# Case study: a nanobody against a PIN domain-containing protein

The target is a PIN domain-containing protein from the TACK group.

Target sequence: MPLIELDVLLAFINRSDRYHEVASRVIGAAISDESYHLSSVALIEMSLIYRSRSMELELEEDLRLLLSLFNGRTTQLTPLEAMRSVWIRRKYGLSFFDSLHAASAMSLDSTIVSFDEAYDGVEELRRIDPREW

Starting nanobody (VHH), numbered sequentially along the chain: QVQLQESGGGLVQAGSSLRLACAATGSISGFDRQGWYRQAPGKQRGMVAIIYDDGSTNYADSVKGRFTISRDNAKNTVYLQMNSLKPEDTATYYCHAKVYTRRGRGIKVRHYWGQGTQVTVSS

The two are predicted to dock like this:
């Protein structure tokens, strides 16, 4: 299964996002597969971003929505993925969390759904642009 | 609304130095990363140097030891000091920022790109 990056989740949650319709098609496809697991790394990053902006009530609402849609099915972040993310960050220049997303996708099918073109430079990944879904 | 404006490009001789600047209009808060990318004719756009929100940096192997990225938070400006320039450094240099912005109760991911500044290094 491809990893759905936080940028797609945020565009889905935010109805006024110019990519909301595109992100909603991606999320709709993922929901229709009862074996699909929502990325725990994406939810962790989301939590830190919301907290840094004092958006704890909005975070609770948005996490409840996402977890309800996937019936609580989430991936696990393993120590191997954390270790791999260090090397990815050094090699490819991704941010801390983008390196974790890349490592998490590599533990799946090595496909990431994201608007962020930085993933195109990662030899081990294939990025799917949601606008091309 | 954030706009990025590059400056400092030009035509120089091999071995020279240049300093690129990327000024942002408005305040950038909540950035994930900022950096410089370059694209030579017939090549794909590639990373040159990145500075992260925690102040750490990363460089392409081809520029390590010659280029230095830095950020002046007071001026909302990212710099690229380019020393010991070589003809293979000839490219259009683009400034980039990935930023998380709050709009109402929502968080949006924004990617900002500058228009590019030309660097030409003659032998």
């Amino acid at each position: 299964m491809p990893l759905i990056e936080l940028d797609v989740l945020l565009a889905f949650i935010n109805r006024s996002d110019r990519y909301h319709e595109v992100a909603s098609r991606v999320i709709g496809a993922a929901i229709s597969d009862e074996s699909y697991h929502l990325s725990s790394v994406a939810l962790i990053e989301m939590s830190l971003i919301y907290r840094s902006r004092s958006m704890e009530l909005e975070l609770e609402e948005d996490l409840r929505l996402l977890l309800s849609l996937f019936n609580g099915r989430t991936t696990q972040l393993t120590p191997l993925e954390a270790m791999r993310s260090v090397w990815i960050r050094r090699k490819y220049g991704l941010s801390f969390f983008d390196s974790l997303h890349a490592a998490s996708a590599m533990s799946l099918d090595s496909t990431i759904v994201s608007f962020d073109e930085a993933y195109d430079g990662v030899e081990e990944l294939r990025r799917i642009d949601p606008r091309e879904w | 609304q954030v706009q990025l404006q590059e400056s400092g490009g030009g035509l120089v001789q091999a071995g020279s130095s240049l300093r690129l600047a990327c000024a942002a209009t408005g305040s950038i808060s909540g950035f994930d990363r900022q950096g410089w990318y370059r694209q030579a004719p017939g090549k794909q756009r590639g990373m040159v140097a990145i500075i992260y929100d925690d102040g750490s940096t990363n460089y392409a192997d081809s520029v390590k030891g010659r280029f230095t990225i830095s950020r002046d938070n007071a001026k909302n400006t990212v710099y690229l000091q380019m020393n010991s320039l070589k003809p293979e450094d000839t490219a259009t240099y683009y400034c980039h920022a990935k930023v998380y912005t709050r709009r109402g109760r929502g968080i949006k991911v924004r990617h900002y790109w500058g228009q590019g500044t030309q660097v030409t290094v003659s032998s």

Every structure and outcome described here is computed rather than measured.

## G30I, I50W and R105K

The combination of G30I, I50W and R105K is predicted to be harmful. In the starting binder, Gly30 and Ile50 make little contact, whereas Arg105 forms salt bridges with target Glu61 and Asp62. Lysine keeps that charge but offers fewer hydrogen-bonding options. The variant cannot be placed reliably on the target, so the cause remains open, and the starting sequence stays as the working design.

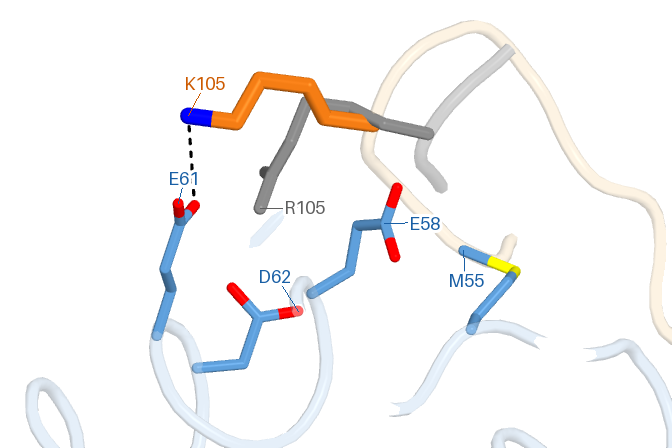
R105K near target Glu58, Glu61 and Asp62, with the old side chain gray, the new one orange and target residues blue. In every panel, a dashed line is a polar contact in that particular model; only those that persist from model to model count as bonds in the text.

## Y52W

On its own, Y52W is predicted to be very harmful. Binder Tyr52 lies against the target's Gly93–Ser95 loop and hydrogen-bonds to the Gly93 backbone. With tryptophan, no convincing complex emerges. The larger ring lacks the hydroxyl and may not fit so close to the target's main chain.

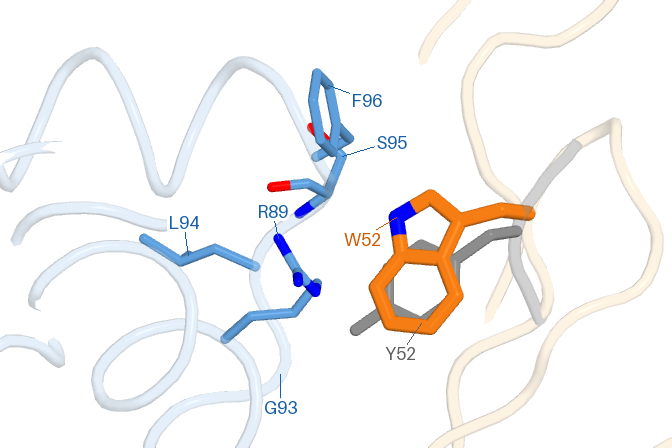
Y52W beside target Gly93, Leu94 and Ser95.

## Y52R and G106A

Pairing Y52R with G106A is predicted to be harmful. Binder Arg52 hydrogen-bonds to the backbone of target Leu94 instead of Gly93, and Ala106 rests against target Asn14. Meanwhile, binder Asp54 and Ser56 lose their bonds to target Arg89. A new positive charge may disturb that network, although the two mutations are not separated.

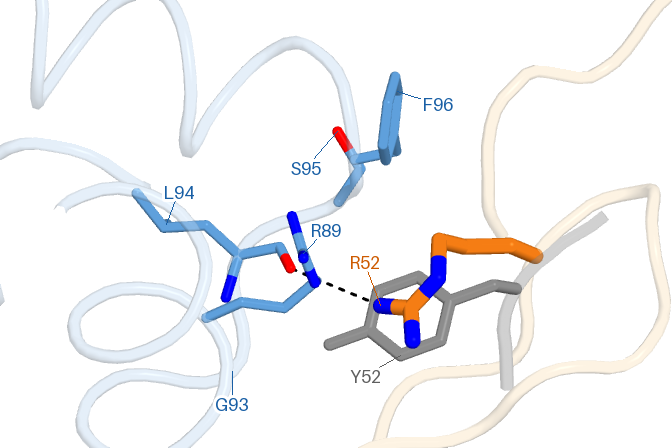
Y52R near target Arg89, Gly93 and Leu94.

## G30S, S56V and V109L

A variant carrying G30S, S56V and V109L is predicted to be harmful. Valine cannot keep the hydrogen bond from binder Ser56 to target Arg89, Ser30 finds no lasting partner, and Leu109 simply preserves contact with target Asp7. The nanobody also shifts, gaining contacts elsewhere but drawing its Tyr52 away from target Gly93.

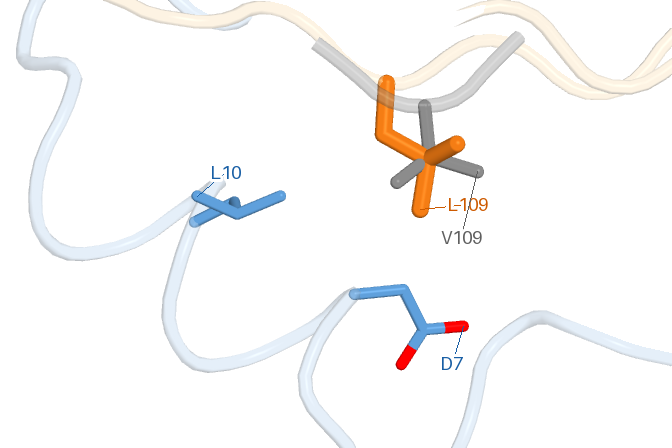
V109L next to target Asp7 and Leu10.

## I107G

The mutation I107G is predicted to be severely harmful. Ile107, in the binder's CDR3 loop, sits against a hydrophobic patch of target Leu10, Ile49, Tyr50 and Met55. Glycine removes the side chain and leaves no dependable binding arrangement, suggesting that this isoleucine is an anchor.

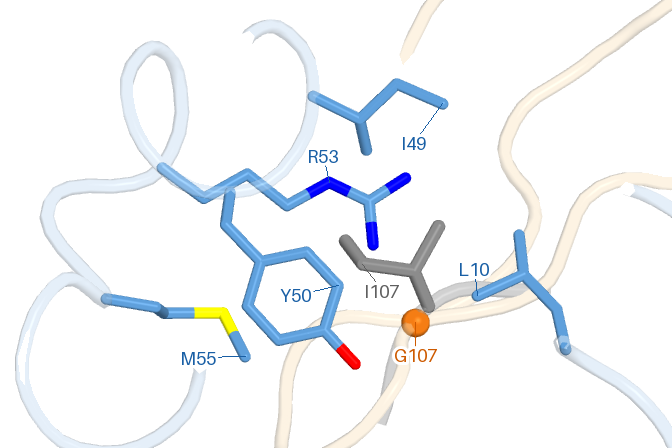
I107G among target Leu10, Ile49, Tyr50 and Met55.

## N58F

N58F is predicted to be helpful. Asn58, in the binder's CDR2, touches only target Gly93, while phenylalanine extends across Lys91, Tyr92 and Gly93. The broad, flat ring probably covers surface that the short amide cannot reach. Phe58 enters the working design.

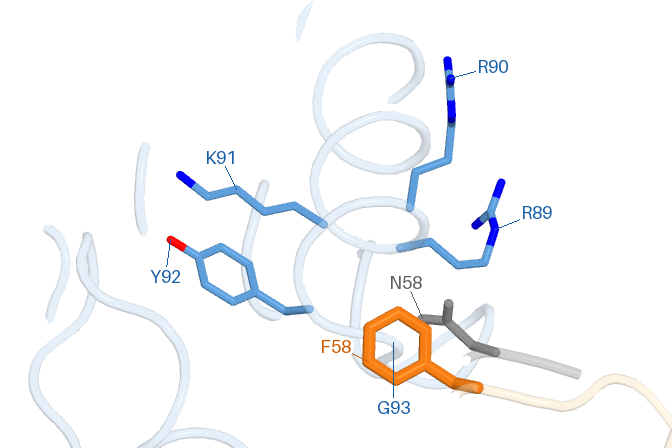
N58F alongside target Lys91, Tyr92 and Gly93.

## R102F

In this background, R102F is predicted to be very harmful. Binder Arg102 forms a salt bridge with target Glu58, hydrogen-bonds to the Arg53 backbone and touches Met55. Phenylalanine merely leans on Arg53. Binder Tyr100 and Arg105 also lose bonds, to target Arg53 and Asp62 respectively. A new hydrogen bond from binder Lys108 to target Ser16 apparently cannot compensate.

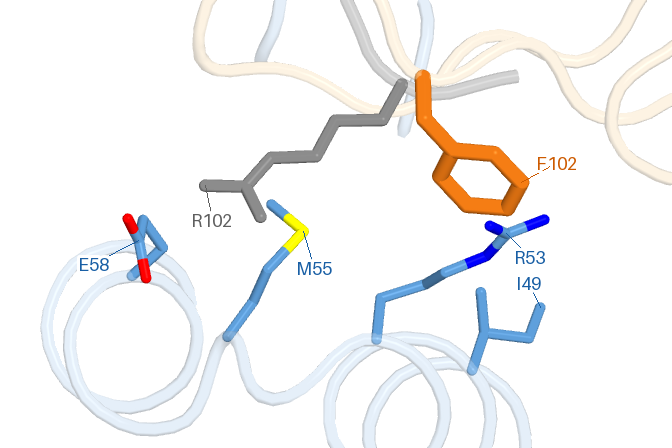
R102F near target Arg53, Met55 and Glu58.

## K108R

The exchange K108R is predicted to be helpful. Binder Lys108 rests against target Asn14, whereas arginine makes a hydrogen bond to Ser16. Since the charge is unchanged, the benefit plausibly comes from the reach and geometry of the guanidinium group. Arg108 is carried forward.

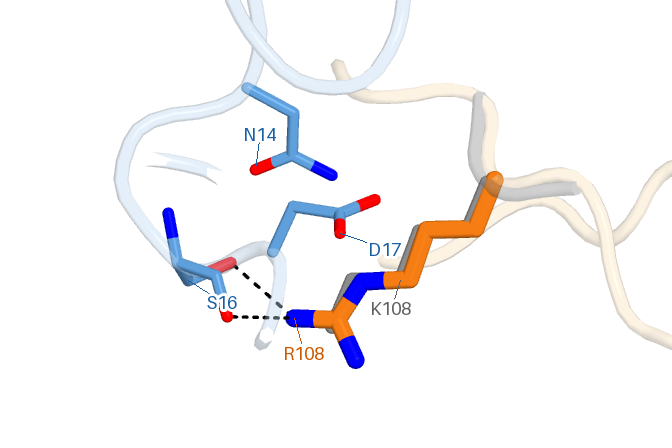
K108R beside target Asn14, Ser16 and Asp17.

## G30S and F58Q

Together, G30S and F58Q are predicted to be highly harmful. Binder Ser30 gains a hydrogen bond to target Arg53, and Gln58 gains one to the backbone of target Leu94, but the ring's contact with Lys91, Tyr92 and Gly93 disappears. Losing that packing is a plausible cause, though Ser30 may contribute. New hydrogen bonds do not guarantee a better design.

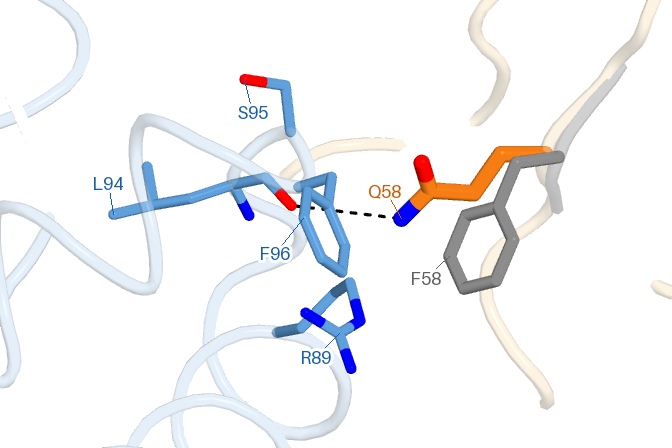
F58Q near target Arg89 and Leu94, with the old binder superimposed on the new pose.

## R102F and R108S

Combining R102F with R108S is predicted to be helpful. Binder Phe102 gives up arginine's polar bonds but now lies against both Ile49 and Arg53 of the target. Binder Ser108 hydrogen-bonds to target Asn14 and Asp17 in place of Ser16.

This variant differs from the earlier R102F variant only in having serine rather than lysine at 108. The short side chain may let CDR3 settle in a way that suits the ring. Both mutations join the working design.

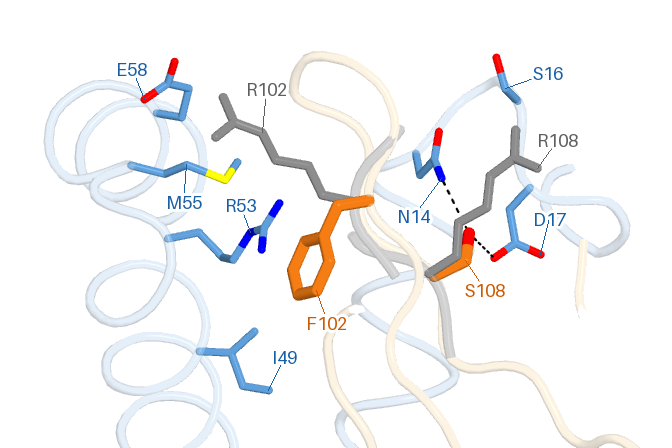
R102F and R108S with target Asn14, Asp17, Ile49 and Arg53.

## F58L, F102I and S108G

The set F58L, F102I and S108G is predicted to be severely harmful. It removes the binder's rings facing target Lys91–Gly93 and Ile49/Arg53, along with the hydroxyl facing Asn14 and Asp17. No reliable complex is obtained, and the damage cannot be assigned to any one loss.

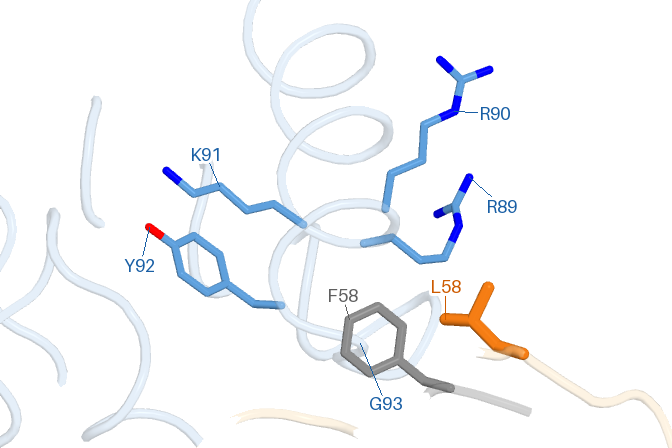
F58L beside target Lys91, Tyr92 and Gly93.

## Y100F, F102M and G106D

Introducing Y100F, F102M and G106D is predicted to be harmful. Binder Phe100 keeps contact with target Ile49 and gains contacts with Leu10 and Arg53, but loses tyrosine's hydrogen bond to Glu45. Met102 touches target Arg53 and Met55. Asp106 presses on target Asn14, which loses its bond to the binder's Ile107 backbone. Either missing hydrogen bond could matter.

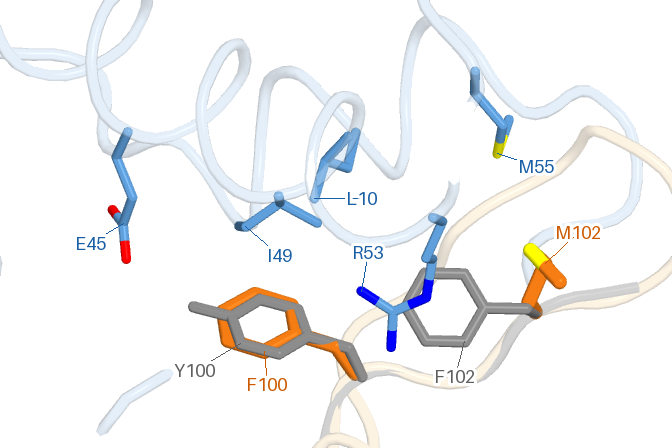
Y100F and F102M near target Glu45, Ile49, Arg53 and Met55.

## R33H and Y100L

R33H with Y100L is predicted to be very harmful. Binder Arg33 forms salt bridges with target Asp98 and Asp116, while the shorter, mostly neutral histidine only grazes Ser95. Leu100 still meets target Ile49 but cannot hydrogen-bond to Glu45. Both mutations take partners away from acidic target residues, a likely source of the decline.

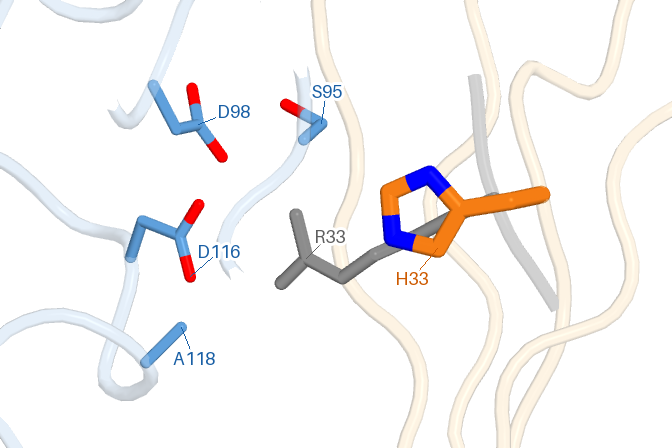
R33H near target Ser95, Asp98 and Asp116.

## I50L and I107L

The pair I50L and I107L is predicted to be harmful. Binder position 50 only brushes target Gly93 with either residue. Leu107 keeps contact with target Leu10, Ile49 and Tyr50 but loses Met55, and binder Phe102 trades target Ile49 for Met55. Side-chain branching may matter here, though these mixed changes do not clearly explain the result.

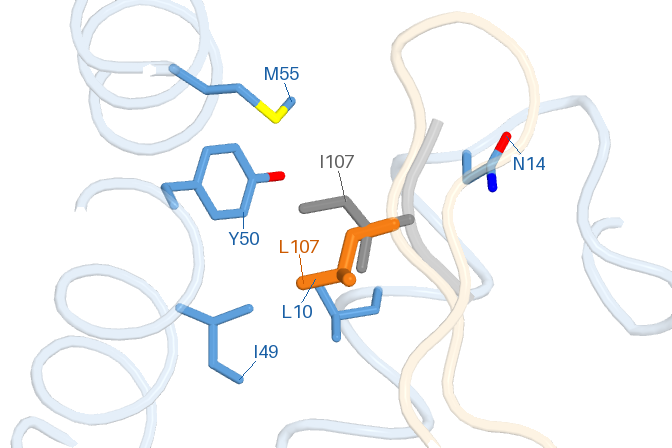
I107L among target Leu10, Ile49, Tyr50 and Met55.

## S29E, R105M and V109I

Taken together, S29E, R105M and V109I are predicted to be harmless, with no clear benefit. Binder Glu29 gains a salt bridge to target Arg53, and Ile109 adds contact with target Leu10. However, Met105 gives up the bridges to target Glu61 and Asp62, and binder Tyr100 loses its bond to target Glu45. Gains and losses may cancel, and the working design is unchanged.

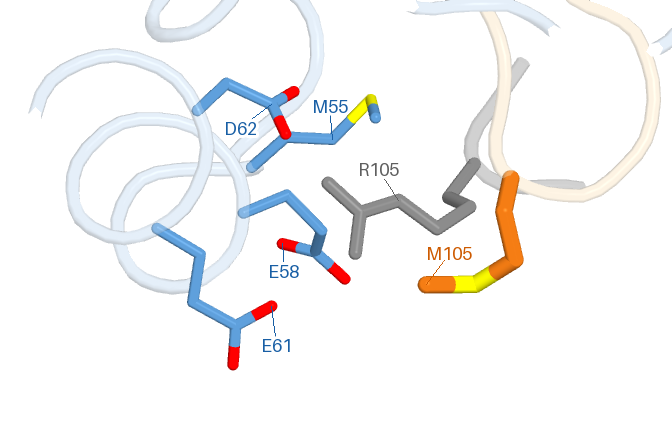
R105M near target Glu58, Glu61 and Asp62.

## S29I, Y52N and H111Y

The combination of S29I, Y52N and H111Y is predicted to be helpful. Binder Ile29 rests on target Arg53, which serine hardly reaches. Asn52 loses contact with target Leu94 but preserves the bond to the Gly93 backbone. Tyr111 keeps histidine's contact with target Asp116, adding packing against Phe115 and a hydrogen bond to Asp7.

Elsewhere, binder Lys98 gains a salt bridge to target Glu5, while Arg105 loses one to target Glu61. No single mutation can be credited, and all three are carried forward.

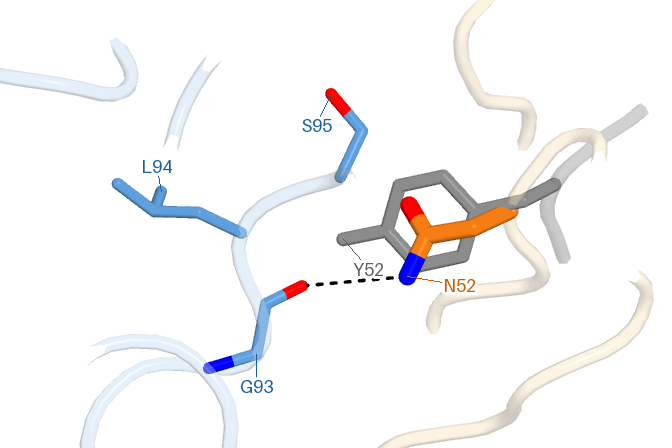
Y52N against target Gly93, Leu94 and Ser95.

## I29F, K98S and G106P

Making I29F, K98S and G106P at once is predicted to be highly harmful. Serine cannot replace the salt bridges from binder Lys98 to target Glu5, Asp98 and Asp116. Proline constrains the backbone where Gly106 bonds to target Asn14, and Phe29 adds bulk beside target Arg53. Without a trustworthy model of the complex, each remains a possible cause, and none is kept.

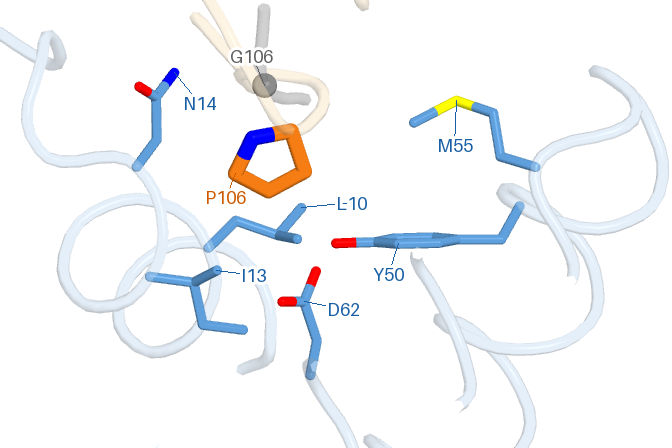
G106P near target Leu10, Ile13 and Asn14.

## The final design

The best design carries S29I, Y52N, N58F, R102F, K108S and H111Y relative to the start. It is predicted to be far better than the starting nanobody, and its interface is modelled with confidence.

Final sequence: QVQLQESGGGLVQAGSSLRLACAATGSIIGFDRQGWYRQAPGKQRGMVAIINDDGSTFYADSVKGRFTISRDNAKNTVYLQMNSLKPEDTATYYCHAKVYTFRGRGISVRYYWGQGTQVTVSS

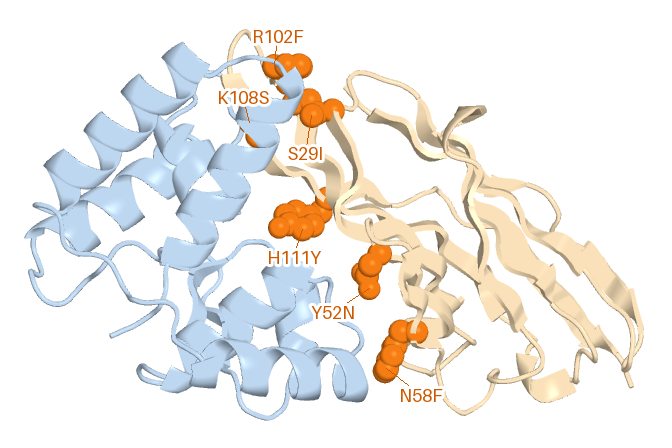
The final complex, with the target pale blue, the binder pale orange and side chains that differ from the start as orange spheres.

## What this target wants from a binder

The predictions favor positive side chains at binder positions 33 and 98, facing the target's acidic cluster of Glu5, Asp98 and Asp116. They also favor isoleucine at 107 on the hydrophobic patch around target Ile49, Tyr50 and Met55, and phenylalanine at 58 across target Lys91–Gly93.

Around these, the best design uses Tyr100 and Tyr111 to combine packing with hydrogen bonds to target Glu45 and Asp7. Its Ile29 and Phe102 lie against target Arg53, but Phe102 is favored only alongside the small, polar Ser108. Position 52 accommodates tyrosine or asparagine, both of which bond to the backbone of target Gly93.

The clearest single changes to avoid are tryptophan at 52, glycine at 107, and phenylalanine at 102 with lysine at 108. Combined mutations suggest, less conclusively, keeping the charges at 33 and 98, the hydroxyl at 100 and the glycine at 106.